# Antibody mutations against a Rhodococcus AbiEi antitoxin C-terminal domain-containing protein

The target, the AbiEi antitoxin C-terminal domain-containing protein from Rhodococcus: MDETRESDLRERALRERAGVQDGYFTAGQARSCGYSAEEMADAVVAGSWSQPDPGLFRLAPWRSGDLDDVARCCVRLDGAVVSHQSAAELHGLGHLHPSFLHVTASEEAHLRLDRVAVHHHDLGAGDTEHTGAFRITTPLRTVLDLAEGGVSQWVLDEVVGDGLAIGRLDRDELQAGSDGSTPRVRQRVRRALSAWA

The starting antibody Fv, numbered sequentially along each chain: VH: EVQLVQSGGGLVKPGGSLRLSCAASGIFDFFRDMSWVRQAPGKGLEWVSVIEDDGSTYYADSVKGRFTISRDNSKNTLYLQMNSLRAEDTAVYYCARHKGYRGRRTGFSYWGQGTLVTVSS VL: DIQMTQSPSSLSASVGDRVTITCRASQSIKNFLNWYQQKPGKAPKLLIYAARRLFSGVPSRFSGSGSETEFTLTISSLHPDDFATYYCQQSILNSPATFGQGTKVEIK

All structures and binding outcomes here were predicted by computer, not measured.

## Trial 1: heavy K99N

Heavy K99, in CDR-H3, hydrogen-bonded to the backbone of target G92 and G94 and formed a salt bridge with target D162. Against the starting design, the first reference, K99N was predicted to be highly detrimental. No reliable bound structure emerged. Asparagine is shorter and uncharged, so it probably could not bridge these sites as lysine had.

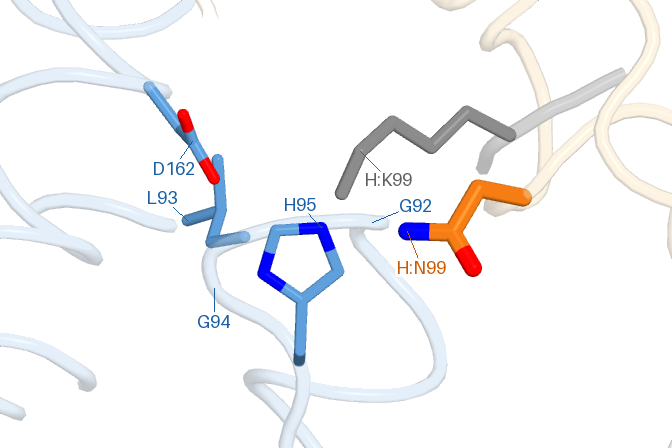
Heavy K99N near target G92, G94 and D162, with the old side chain gray, the new one orange and the target blue. Here and below, any dashes link polar atoms that lie close in one sampled model; a bond that most other predictions lack is treated as absent in the text.

## Trial 2: heavy Y101K, light S56D

Heavy Y101 lay against target L90, H91 and T131, hydrogen-bonding to E129 and the L90 backbone. Light S56, in CDR-L2, touched target H95. Once both were mutated, the predicted interaction was severely undermined. The complex could not be modelled confidently. Losing the aromatic ring was a plausible cause, although S56D may have contributed.

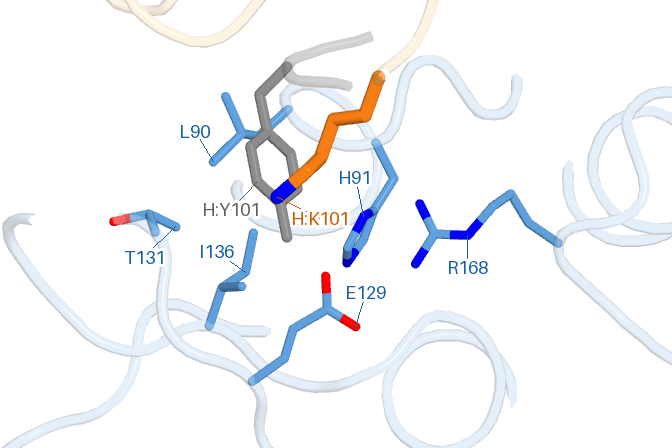
Heavy Y101K near target L90, H91, E129 and T131.

## Trial 3: heavy F28V, light F32L, light R53N

Heavy F28, in CDR-H1, nestled against target V70, L90 and F134. Light F32 grazed target A165 and I166, while light R53 rested on target G161, A165 and W196 and paired with D162. The predicted effect on binding was a large reduction, leaving no dependable placement. A smaller hydrophobic side chain at heavy 28 or the lost salt bridge could each have been responsible.

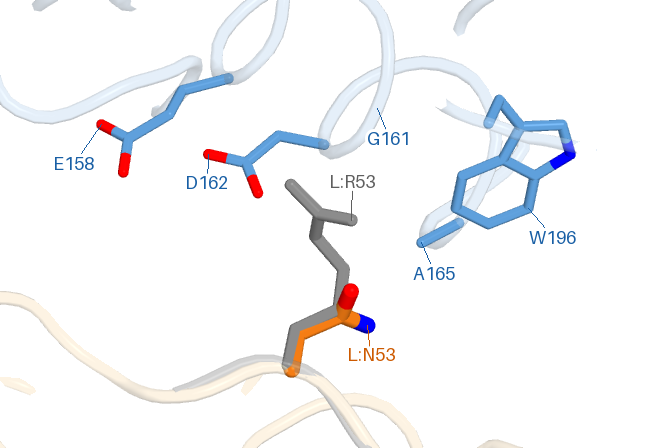
Light R53N, overlaid on the reference pose, near target G161, D162, A165 and W196.

## Trial 4: heavy D29S, heavy F31L, light F55Q

In CDR-H1, heavy D29 had no lasting target contact and heavy F31 leaned on target A133 and F134. Light F55 lay against target H95. Set against the reference, the variant was superior in predicted binding and replaced it.

Neither heavy S29 nor L31 held a contact, and light Q55 only brushed target H95. However, heavy F28 gained packing with target E89, heavy F30 with target L90, and heavy Y101 with target I136. The heavy loops may have settled more closely, but no single mutation could be credited.

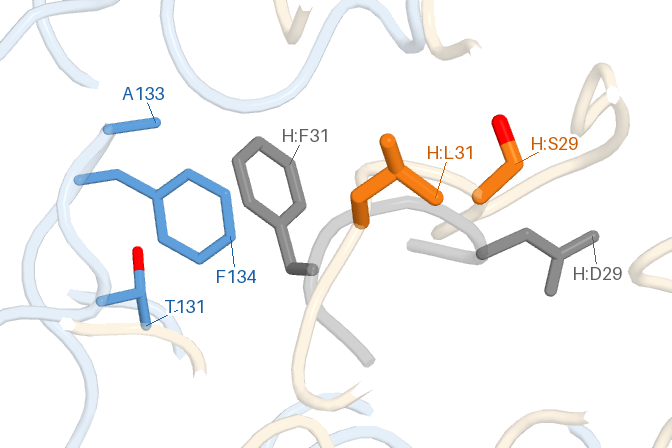
Heavy F31L and D29S near target T131, A133 and F134.

## Trial 5: heavy F28Y, G100E, R102E

Heavy F28 now touched target V70, E89, L90 and L101, and heavy G100 skimmed target L90 to G92. Heavy R102 formed a salt bridge with target E129 and hydrogen-bonded to the H130 backbone. The variant was judged likely to bind far less avidly than the reference, and its position was uncertain. Possible causes included a hydroxyl in a largely nonpolar pocket, crowding where glycine had been, and repulsion from target E129.

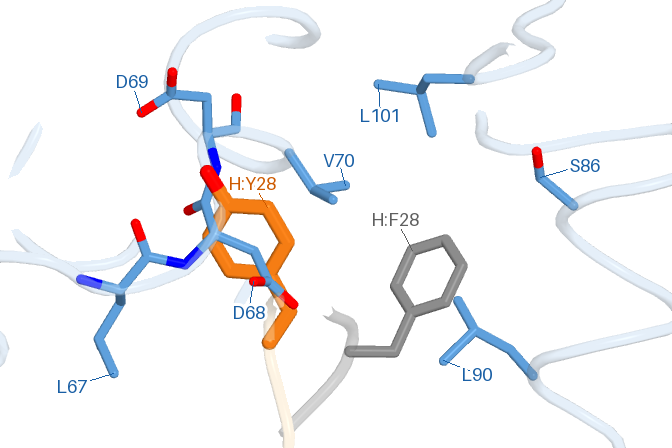
Heavy F28Y, overlaid on the reference pose, near target V70, L90 and L101.

## Trial 6: heavy F30Q

Heavy F30 sat against target L90 and F134. The computed verdict on F30Q was strongly detrimental. Glutamine touched target L67 instead, suggesting that a polar amide could not replace the ring on that hydrophobic patch.

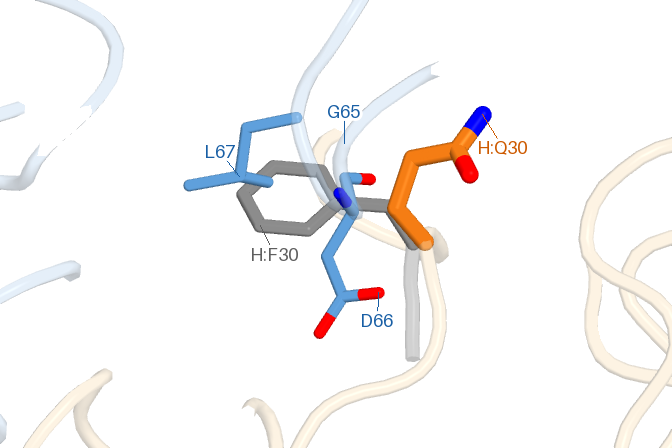
Heavy F30Q, with the old binder overlaid on the new pose, near target G65, D66 and L67.

## Trial 7: heavy G26E, light R52F

Heavy G26, in CDR-H1, made no persistent contact, and light R52, in CDR-L2, just reached target W196. With both mutations made, the modelled interaction was weakened.

Heavy E26 stayed clear of the target, while light F52 packed against W196. Heavy R32 and N73 engaged target D66, and heavy K99 bonded to target H95, but heavy F28 lost target E89 and heavy Y101 lost target I136. These exchanges did not clearly explain the decline.

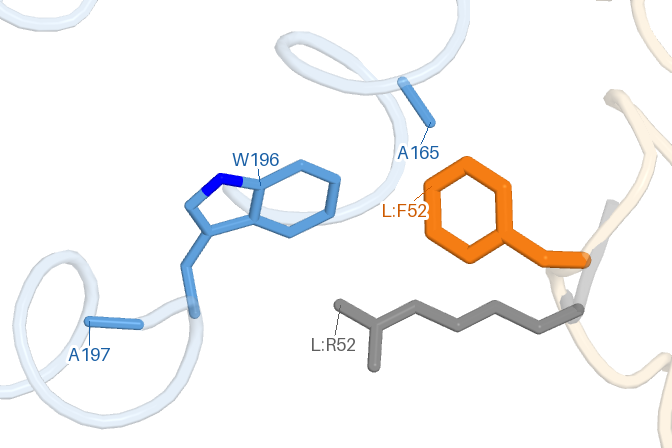
Light R52F near target A165, W196 and A197.

## Trial 8: heavy R104F

Heavy R104, in CDR-H3, had no stable contact with the target. The predicted effect of R104F on binding was an improvement, and it was carried forward.

Phenylalanine made no steady contact either. Elsewhere, heavy E1 met target H97, heavy R32 formed a salt bridge with target D66, and heavy N73 packed against D66. The benefit was presumably indirect, perhaps through loop shape or reduced positive charge.

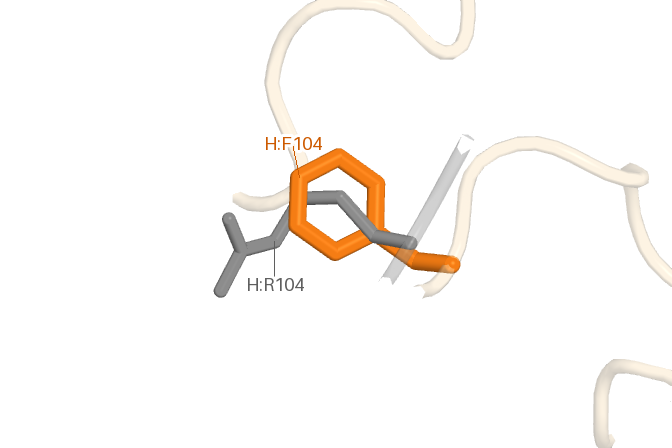
Heavy R104F, with no target residue close enough to be drawn.

## Trial 9: heavy F30Q

In the updated reference, heavy F30 contacted target D66, L67 and L90. By comparison, F30Q was far inferior in predicted binding. This time no trustworthy complex was obtained. The ring's partners had shifted since trial 6, yet its nonpolar bulk apparently still mattered.

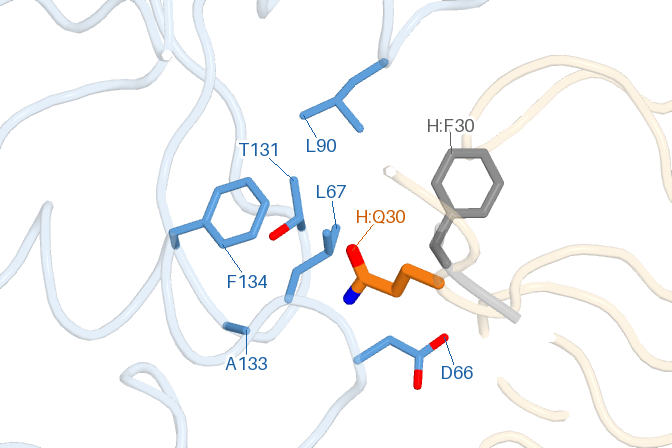
Heavy F30Q near target D66, L67 and L90.

## Trial 10: heavy T106M, light Y49N, light Q55N

Heavy T106, in CDR-H3, rested on target I166. Light Y49, a framework residue, packed against and hydrogen-bonded to target D162, and light Q55 now bonded to target H95. The variant was expected to bind much less avidly than the reference. Its placement was unresolved. The shorter asparagines may have fallen short of their partners, or methionine may have crowded target I166.

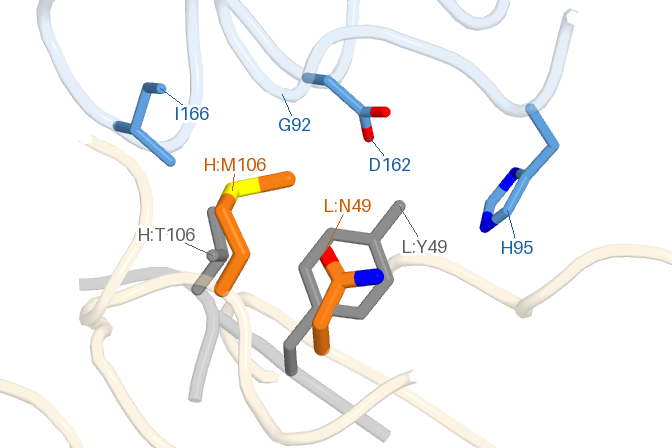
Heavy T106M and light Y49N near target H95, D162 and I166.

## Trial 11: heavy R102L, light L93D

Heavy R102 still engaged target E129 and the H130 backbone, while light L93, in CDR-L3, had no regular partner. The pair was predicted to be beneficial and entered the reference.

Heavy L102 packed against target H91, T131 and I136, and its backbone hydrogen-bonded to target L90 and R168. Light D93 remained out of contact. Heavy I27 gained target F100 and heavy Y101 gained target D66 and F134, while heavy R32 lost its salt bridge and light R53 its packing on target D162. Leucine's snug fit may have outweighed arginine's charge pairing, though neither mutation was tested alone.

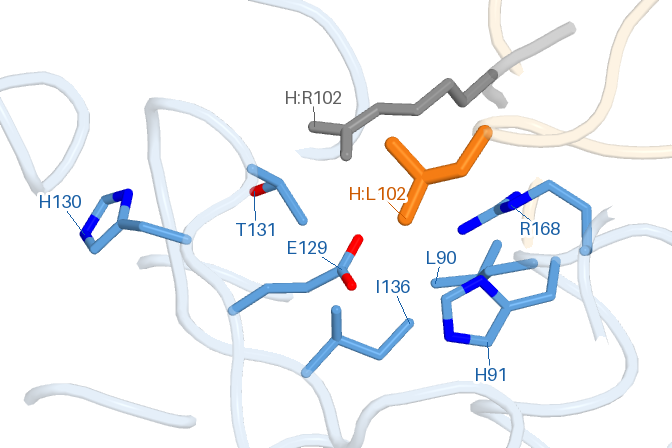
Heavy R102L near target L90, H91, T131, I136 and R168.

## Trial 12: heavy S29Y

Heavy S29 made glancing contact with target L67. Once tyrosine replaced it, the predicted interaction was badly undermined. The ring touched L67 just as lightly, while heavy I27 lost target F100 and heavy Y101 lost target F134. The added bulk probably disturbed nearby packing without supplying any of its own.

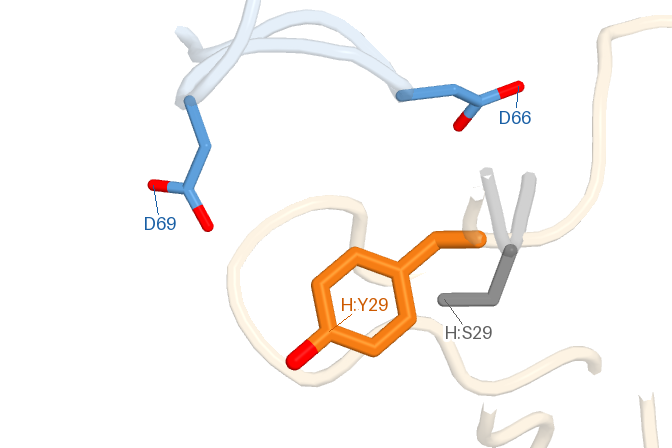
Heavy S29Y near target D66 and D69.

## Trial 13: heavy R32Y, K99Y, Y101T

The heavy R32 backbone hydrogen-bonded to target D66, and heavy K99 still linked target G92, G94 and D162. Heavy Y101 covered target D66, L67, L90 and F134. The computed effect on binding was a steep reduction, with no credible bound arrangement. As in trial 1, losing the lysine may have sufficed, but threonine also offered much less packing surface than tyrosine.

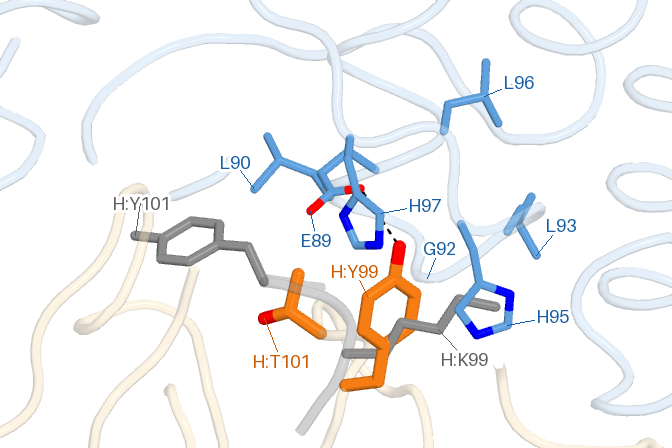
Heavy K99Y and Y101T near target E89, L90, G92 and H95.

## Trial 14: light F32L

Light F32, in CDR-L1, lightly touched target I166. In predicted binding, F32L was about indistinguishable from the reference, which was kept. Leucine grazed target A165 and I166, and light R53 exchanged packing on target W196 for D162. This peripheral site seemed to tolerate either hydrophobic residue, pointing to the other mutations as the likelier problem in trial 3.

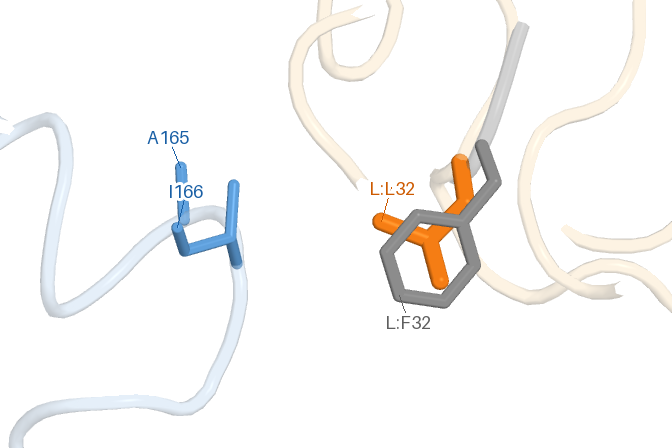
Light F32L near target A165 and I166.

## The final design

The best design came from trial 11, carrying heavy D29S, F31L, R102L and R104F with light F55Q and L93D. It had a confidently modelled interface and was predicted to bind far better than the start.

Its sequence: VH: EVQLVQSGGGLVKPGGSLRLSCAASGIFSFLRDMSWVRQAPGKGLEWVSVIEDDGSTYYADSVKGRFTISRDNSKNTLYLQMNSLRAEDTAVYYCARHKGYLGFRTGFSYWGQGTLVTVSS VL: DIQMTQSPSSLSASVGDRVTITCRASQSIKNFLNWYQQKPGKAPKLLIYAARRLQSGVPSRFSGSGSETEFTLTISSLHPDDFATYYCQQSIDNSPATFGQGTKVEIK

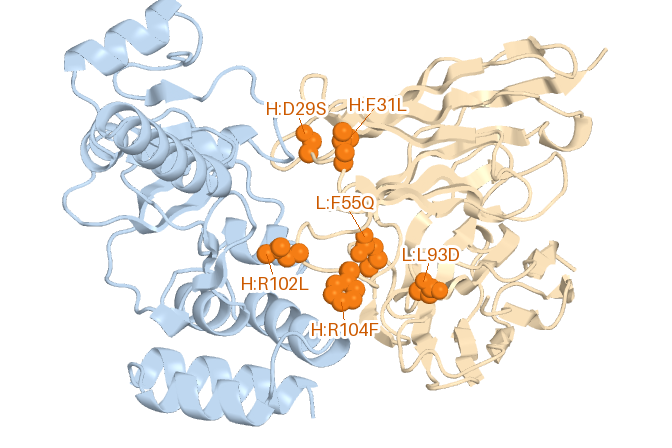
The final complex, with the target pale blue, the binder pale orange and the changed side chains as orange spheres.

## What the target wants

The predictions favored hydrophobic packing around target L90. Single mutations supported phenylalanine at heavy 30, against target D66 and L67, and a small neighbor at heavy 29. Contacts and combined mutations also pointed to heavy F28 among target V70, L90 and L101, heavy Y101 over target L90 and F134, and heavy L102 against target H91, T131 and I136.

Around target D162, the predictions favored long side chains that donate hydrogen bonds. Heavy K99 was the clearest case, reaching both that carboxylate and the G92 and G94 backbone. Light Y49 and R53 also engaged D162, although neither was tested alone. Away from direct contact, phenylalanine was preferred over arginine at heavy 104.

The changes to avoid, by these predictions, were removing the lysine at heavy 99, putting a polar residue at heavy 30, adding bulk at heavy 29 and, less certainly, replacing heavy F28 or Y101.